# Fitting a nanobody to a NifU domain

A surface that mixes hydrophobic and charged side chains poses a double problem: a binder must cover the oily groups while leaving the charges either solvated or paired with polar partners. This largely helical site, on the NIF system FeS cluster assembly NifU C-terminal domain-containing protein from Pseudonocardia, presents isoleucine, methionine and phenylalanine alongside aspartate, glutamate and arginine.

Target sequence: MEHQNAEVHRAVDDIGSIVRRDGGELDFRTYDPETGELVVAFRKAGNDDCVTCTIDEPMVRAFLEEAVRAQGVELASLRIQTPAG

Starting nanobody: QVQLVETGGGLVQPGGSLRLSCAASGFNFGGAFMGWARQVPGKGLEWVSYIYGRVPVDYQSSVKGRFTISRDNAKSTVYLQMNSLKPEDTAVYYCARLKLASDPDDDDDPDVYWGQGTQVTVSS

Here is the predicted structure of the unmutated complex.
């Protein structure tokens, strides 16, 4: 249990550093090792037009799935919460 | 020591194609977070595309469908295939390696390692 929590947190931290560099936020919320569900909160950077590219939710999903698998953890589901609906 | 060497820039006419290469050394290339950025005349540095593991991202909307980032782990090389080039794509293009929390931490290491850049000029 503790090893899986640390590995999941490391994956979220890695992708979080990518998101924060872009100007957004990615925060760990919960991970349930019995169900295999990871929940994170994602807020996209404020620059959405073509002046700068920003990382969006589909990109974050793909990055997180790759990062978690690289840490040796198998997720049953990944839920990404966004504040602007 | 991290080294990134870009090649493949040059002069090309609108609608043409170029393939940029970034030869990387001095770090664990597999699974590294890599990207391309560009310095367009009259604009700041802007990110073009990222790749993490095998997941490529067209970061800049103006290049979507025209540029493709890829990697070859056996050659420790990141590529940027640029098709349907436009004059507004004229820039110095930089290869980058971005540190992740899980990467080895060295007090002297910057958060982003940059190559020297390669000039791409799209003009008739």
């Amino acid at each position: 249990m503790e090893h899986q929590n640390a590995e999941v947190h490391r994956a979220v931290d890695d992708i979080g550093s990518i998101v924060r560099r872009d100007g957004g936020e990615l925060d760990f919320r919960t991970y349930d090792p019995e169900t295999g569900e990871l929940v994170v909160a994602f807020r996209k950077a404020g620059n959405d037009d073509c002046v700068t590219c920003t990382i969006d939710e589909p990109m974050v999903r793909a990055f997180l799935e790759e990062a978690v698998r690289a840490q040796g953890v198998e997720l049953a589901s990944l839920r990404i919460q966004t504040p602007a609906g | 020591q991290v080294q990134l060497v870009e090649t493949g820039g040059g002069l090309v006419q609108p609608g043409g194609s170029l393939r940029l290469s970034c030869a990387a050394s001095g770090f664990n290339f597999g699974g590294a977070f890599m990207g391309w950025a560009r310095q367009v005349p009259g604009k700041g540095l802007e990110w073009v595309s990222y790749i993490y593991g095998r997941v490529p991202v067209d970061y800049q909307s103006s290049v979507k469908g025209r540029f493709t980032i890829s990697r070859d782990n056996a050659k420790s090389t990141v590529y940027l295939q640029m098709n349907s080039l436009k004059p507004e794509d004229t820039a110095v293009y930089y290869c980058a390696r971005l540190k992740l929390a899980s990467d080895p931490d060295d007090d002297d290491d910057p958060d982003v390692y940059w190559g020297q850049g390669t000039q791409v000029t799209v003009s008739s």

All structures and outcomes here are computational predictions, assessed at the interface rather than measured. Residues are numbered sequentially along each chain, not by an antibody scheme. Each trial mutates the best binder so far, called the reference, and is compared with it.

## Trial 1: Tyr52Leu

Binder Tyr52, in the CDR2 loop, rests against target Ile15, Phe63, Glu66 and Ala67. With Tyr52Leu in place, predicted binding falls sharply. No reliable bound arrangement emerges, but leucine is plausibly too small to replace the ring.

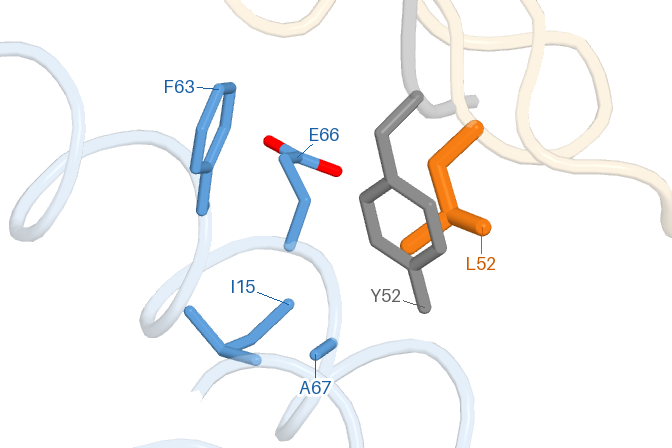
Tyr52Leu, with the old side chain gray, the new one orange, and target Ile15, Phe63, Glu66 and Ala67 blue. Only one of the repeated predictions is pictured each time, with dashes for its possible hydrogen bonds; some don't hold up in repeat predictions, and the text doesn't count them.

## Trial 2: Asp111Tyr

Binder Asp111, in CDR3, only grazes target Arg21. The predicted verdict on Asp111Tyr is an impaired binder. Its placement is uncertain, although losing a negative charge near arginine may contribute.

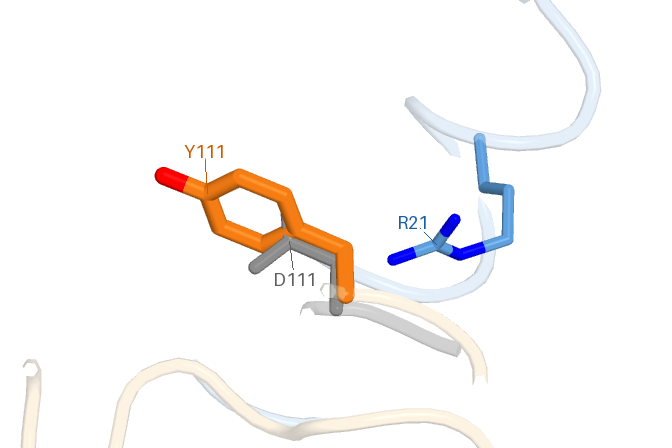
Asp111Tyr, overlaid on the reference pose, beside target Arg21.

## Trial 3: Val57Ile + Asp58Leu

In CDR2, Val57 contacts target Met59 and Phe63, while Asp58 brushes that methionine. The computed effect of the pair on binding is negative. The complex is too uncertain to interpret, and this trial cannot separate the mutations.

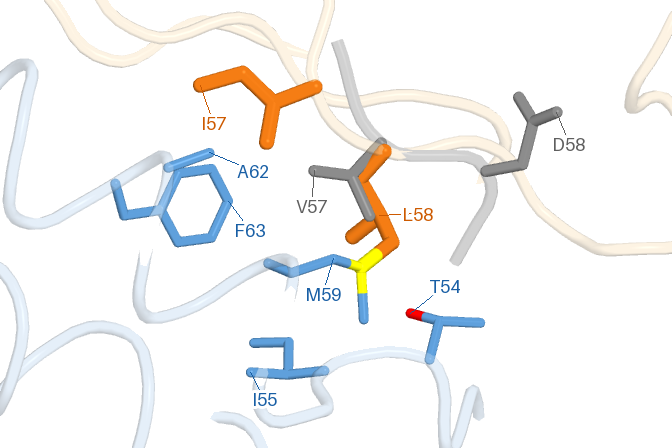
Val57Ile + Asp58Leu near target Ile55, Met59 and Phe63.

## Trial 4: Ser102Tyr

CDR3 Ser102 lies against target Arg10 and hydrogen-bonds to target Asp14 through both backbone and side chain. With tyrosine in place, modelled binding falls steeply. The variant cannot be positioned reliably; the ring probably carries its hydroxyl too far out to replace serine's.

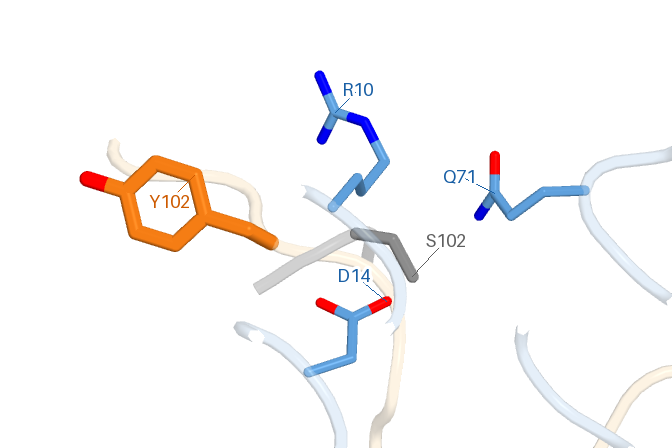
Ser102Tyr near target Arg10, Asp14 and Gln71.

## Trial 5: Tyr59Leu

CDR2 Tyr59 contacts target Asp22, Cys53, Thr54 and Ile55, hydrogen-bonding to Asp22 and the Cys53 backbone. For Tyr59Leu, the predicted verdict is an improved binder, which becomes the reference.

Leucine gives up those bonds and merely skims target Cys53. Elsewhere, binder Tyr52 reaches target Ile18, and the backbone of binder Ala101 bonds to target Ser17. The smaller side chain may let the nanobody settle better against that helix.

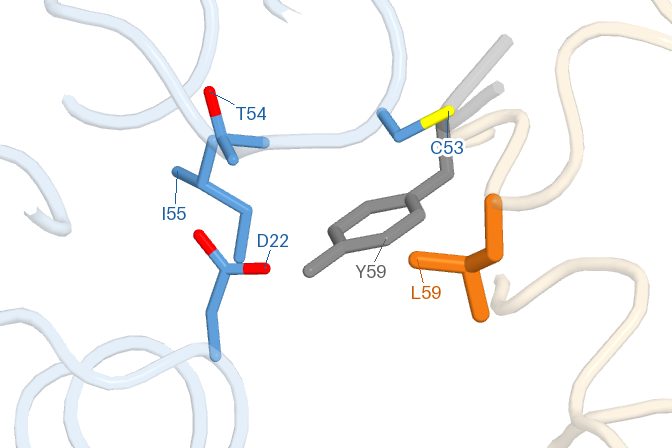
Tyr59Leu near target Asp22, Cys53, Thr54 and Ile55.

## Trial 6: Leu59Ser

The binder's new Leu59 has only marginal contact with target Cys53. The effect of Leu59Ser on predicted binding is negative. Serine grazes target Thr54, the nanobody shifts, and its Ala101 loses the bond to target Ser17. Leucine may therefore help position the binder.

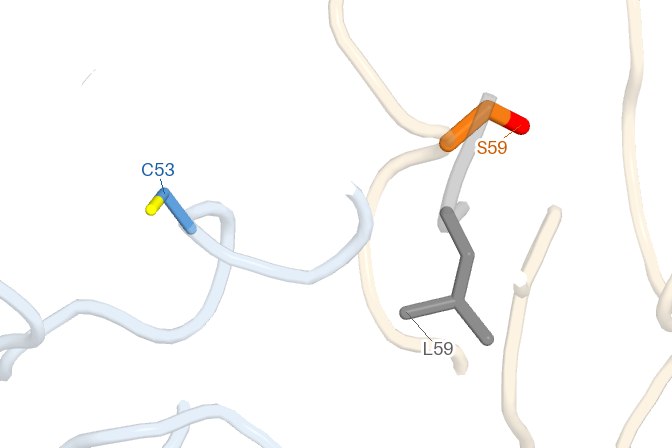
Leu59Ser beside target Cys53.

## Trial 7: Leu100His + Ser102Tyr

In CDR3, Leu100 sits against target Asp14 and Ile18, and Ser102 hydrogen-bonds to the same aspartate. With both mutations in place, computed binding falls sharply. No dependable structure results. Ser102Tyr was very damaging alone, so histidine need not be responsible.

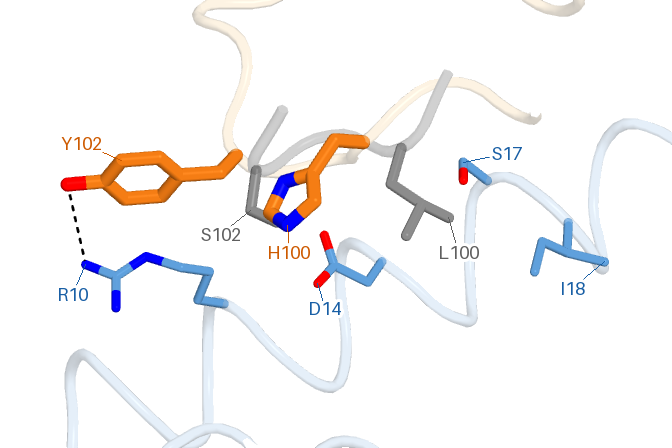
Leu100His + Ser102Tyr near target Arg10, Asp14, Ser17 and Ile18.

## Trial 8: Val57Ile

Binder Val57, against target Met59 and Phe63, now changes alone. The prediction for Val57Ile is an impaired binder. Isoleucine keeps the same partners, so the contacts do not explain the loss; its extra carbon may crowd a snug fit.

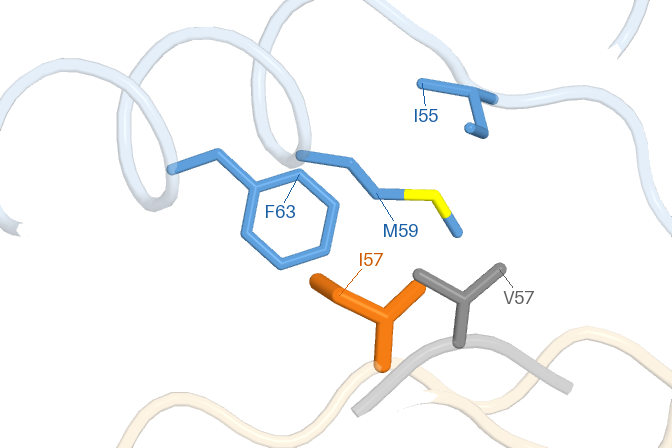
Val57Ile near target Ile55, Met59 and Phe63.

## Trial 9: Val55Ile + Leu59Asp

CDR2 Val55 meets target Ala62 and Phe63, while binder Leu59 skims target Cys53. The pair's effect on modelled binding is negative. The nanobody moves, with isoleucine also reaching target Glu66 and aspartate brushing target Thr54. The shift recalls Leu59Ser, but neither mutation is isolated.

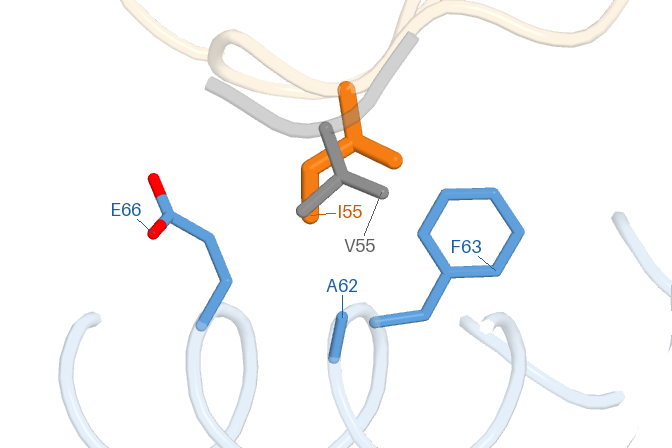
Val55Ile near target Ala62, Phe63 and Glu66.

## Trial 10: Tyr52Leu + Asp111Tyr

Binder Tyr52 now contacts target Ile15, Ile18, Phe63, Glu66 and Ala67, and binder Asp111 just reaches target Arg21. With both replaced, predicted binding drops greatly. The geometry is unresolved, but the result agrees with the harm each mutation did separately.

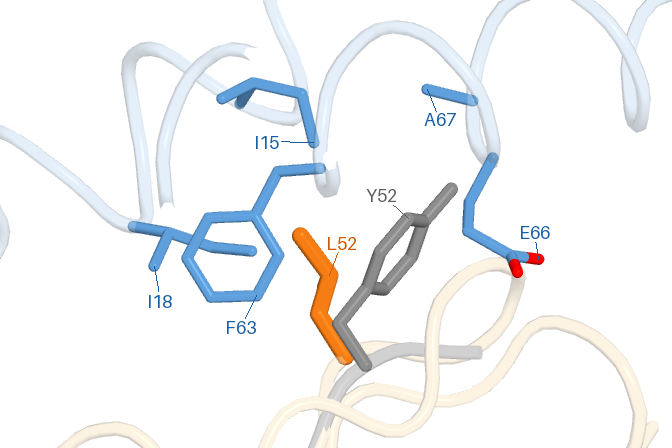
Tyr52Leu, overlaid on the reference pose, near target Ile15, Ile18, Phe63, Glu66 and Ala67.

## Trial 11: Leu59Thr

Binder Leu59, at the edge of target Cys53, becomes a small, branched, polar residue. The computed verdict is an impaired binder. Threonine settles against target Thr52, but binder Ala101 again loses its bond to target Ser17. As with serine, the cost seems to arise elsewhere in the interface.

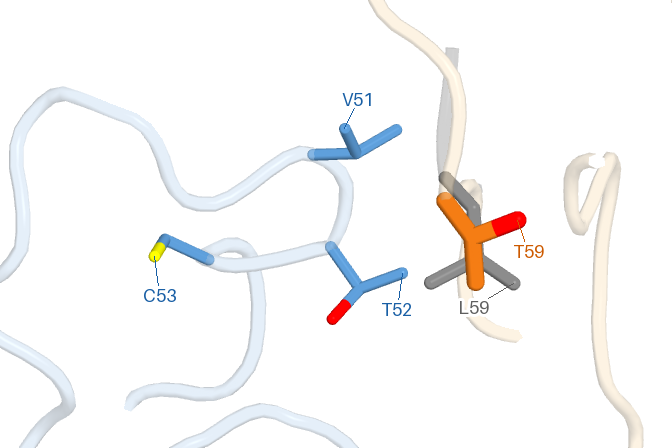
Leu59Thr near target Val51, Thr52 and Cys53.

## Trial 12: Tyr52Lys

Binder Tyr52 occupies a mostly nonpolar patch that also includes target Glu66. The effect of Tyr52Lys on predicted binding is strongly negative. No trustworthy placement is found. Since leucine also fares badly, the patch probably needs a broad aromatic ring.

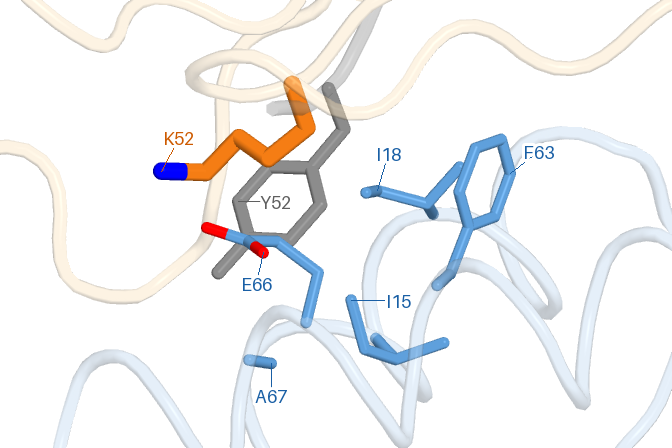
Tyr52Lys near target Ile15, Ile18, Phe63, Glu66 and Ala67.

## Trial 13: Tyr50Ala

CDR2 Tyr50 makes only glancing contact with target Arg21. With alanine in place, modelled binding falls steeply. Alanine has no persistent target partner, although the backbones of binder Lys99 and Asp111 gain hydrogen bonds to target Arg21. These contacts leave the loss unexplained; the ring may support neighbouring binder loops.

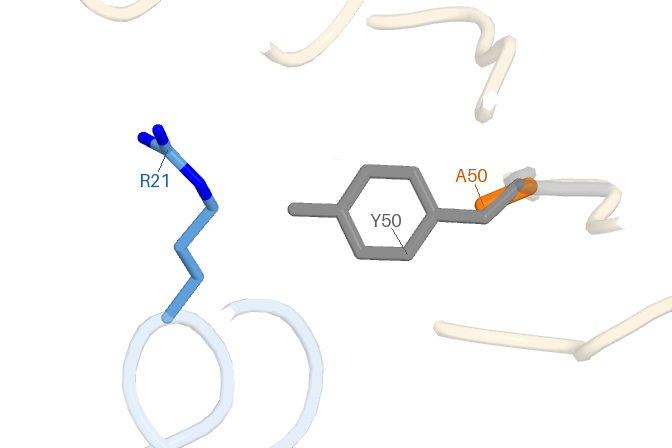
Tyr50Ala beside target Arg21.

## Trial 14: Tyr50Glu + Lys99Leu

Binder Tyr50 and CDR3 Lys99 lightly contact target Arg21 and Ser17, respectively. The predicted verdict on the pair is a severely impaired binder. Its contacts cannot be assigned with confidence. Losing the ring might suffice, as Tyr50Ala suggests, but Lys99Leu could contribute.

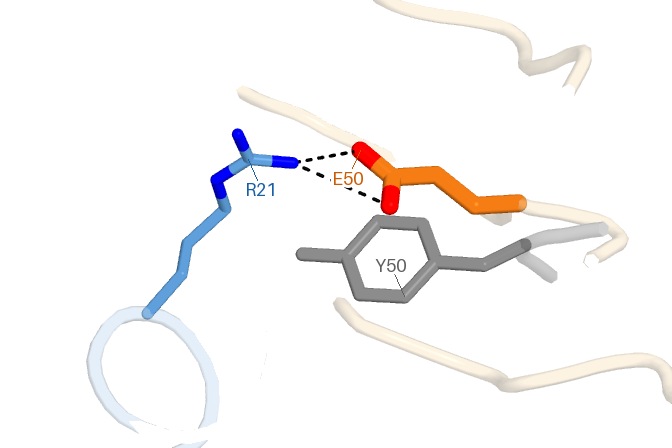
Tyr50Glu beside target Arg21.

## Trial 15: Gly53His + Leu100Asn

CDR2 Gly53 grazes target Glu66, and binder Leu100 rests on target Asp14 and Ile18. The combined effect on computed binding is strongly negative. The bound arrangement is uncertain. Histidine might strain the loop, or asparagine might offer too little nonpolar surface.

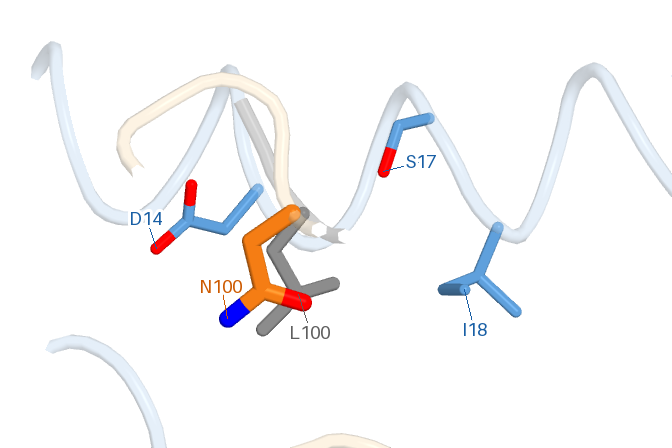
Leu100Asn near target Asp14, Ser17 and Ile18.

## Trial 16: Pro110Glu

CDR3 Pro110 makes no consistent contact with the target. With Pro110Glu in place, predicted binding rises greatly, and this variant becomes the reference.

Glutamate also lacks a steady target partner. However, binder Phe33 and Tyr50 gain contact with target Phe63, Tyr50 also reaches target Ile55, and binder Tyr52 leaves target Ile18. Removing proline's backbone constraint may let the aromatic residues seat better, although the added charge could also matter.

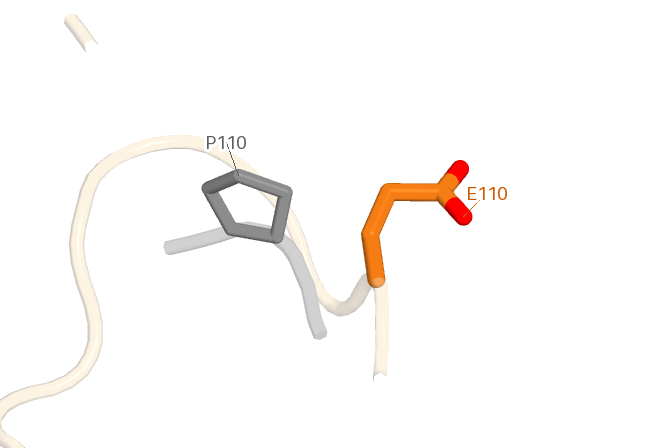
Pro110Glu, with no target residue close enough to draw.

## Trial 17: Phe33Tyr

CDR1 Phe33 now lies against target Ile18 and Phe63. The modelled verdict on Phe33Tyr is a greatly impaired binder. Tyrosine keeps only Ile18. Binder Tyr50 loses target Ile55 and Phe63, and binder Leu59 loses target Met59, although binder Tyr52 regains target Ile18. The added hydroxyl probably disrupts a close hydrophobic cluster.

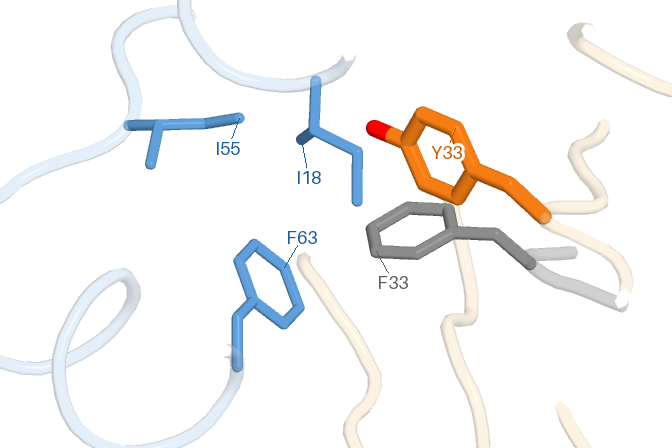
Phe33Tyr near target Ile18, Ile55 and Phe63.

## Trial 18: Ser102Arg

Binder Ser102 contacts target Arg10 and hydrogen-bonds to target Asp14. The effect of Ser102Arg on predicted binding is strongly negative. Arginine forms a salt bridge with target Asp13 but brings positive charge close to Arg10. The bonds to Asp14 from this position and from the binder's Ala101 backbone disappear, which likely outweighs the new ion pair.

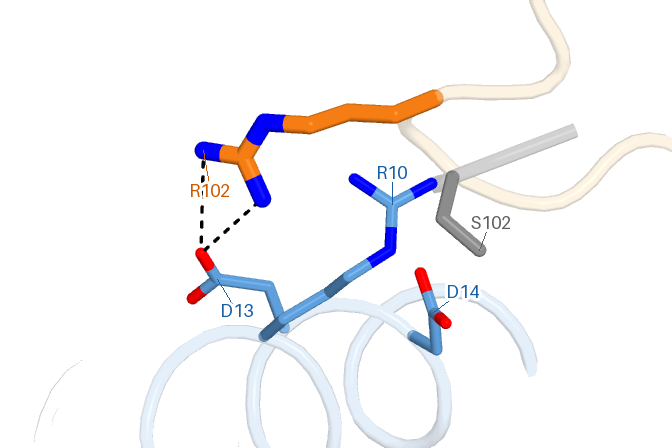
Ser102Arg near target Arg10, Asp13 and Asp14.

## Trial 19: Asp58Met + Leu100Lys

Binder Asp58 brushes target Met59, and binder Leu100 contacts target Asp14 and Ile18. With both mutations in place, computed binding rises, and the pair is kept. Methionine still only skims Met59, while lysine retains Asp14 and leaves Ile18. A more positive binder may suit the nearby target acids, but no salt bridge appears for this lysine, and neither mutation can be credited alone.

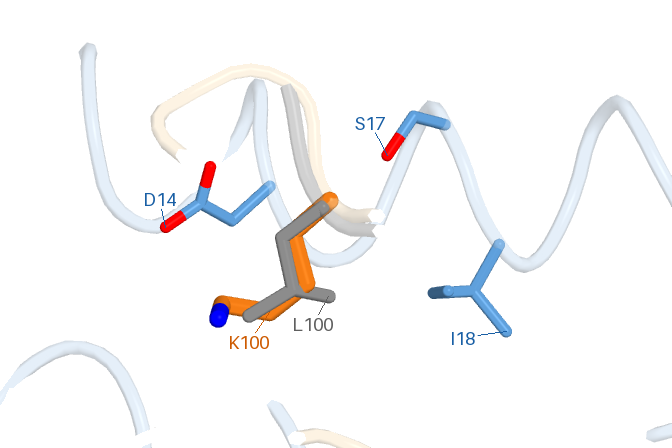
Leu100Lys near target Asp14, Ser17 and Ile18.

## Asp58Met + Tyr59Leu + Leu100Lys + Pro110Glu

The best design carries these four mutations. Its interface is modelled with confidence, and its predicted binding is far better than that of the starting nanobody.

Final sequence: QVQLVETGGGLVQPGGSLRLSCAASGFNFGGAFMGWARQVPGKGLEWVSYIYGRVPVMLQSSVKGRFTISRDNAKSTVYLQMNSLKPEDTAVYYCARLKKASDPDDDDDEDVYWGQGTQVTVSS

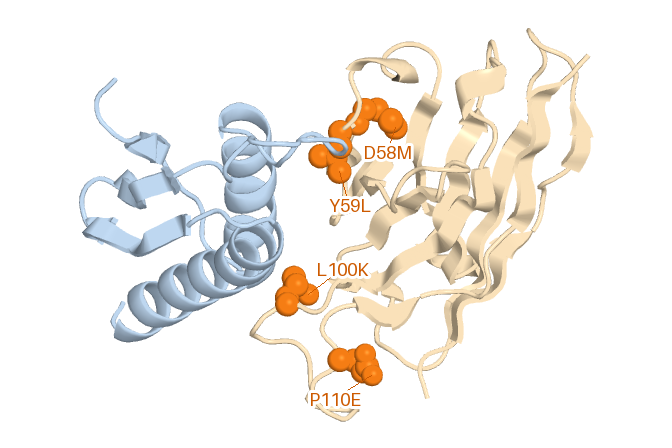
The final complex, with the target pale blue, the binder pale orange and side chains that differ from the start as orange spheres.

## What the target asks of a binder

The predictions favor a hydrophobic cluster around target Phe63, built from aromatic binder residues Phe33, Tyr50 and Tyr52 and compact Val55 and Val57. At binder position 59, leucine does better than tyrosine, serine or threonine.

Polar contacts surround this cluster. Binder Ser102 and the Ala101 backbone hydrogen-bond to target Asp14, and Ala101 also bonds to target Ser17. In the final model, binder Arg54 forms a salt bridge with target Glu66, and the backbones of binder Lys99 and Asp111 engage target Arg21. The predictions also favor glutamate over proline at binder position 110, apparently indirectly, and Met58 with Lys100 as a pair.

The binder changes to avoid, on these predictions, are removing the rings at 50 or 52, adding a hydroxyl at 33, enlarging Val57, putting tyrosine at 111, and replacing the small hydrogen-bonding Ser102 with a bulky side chain.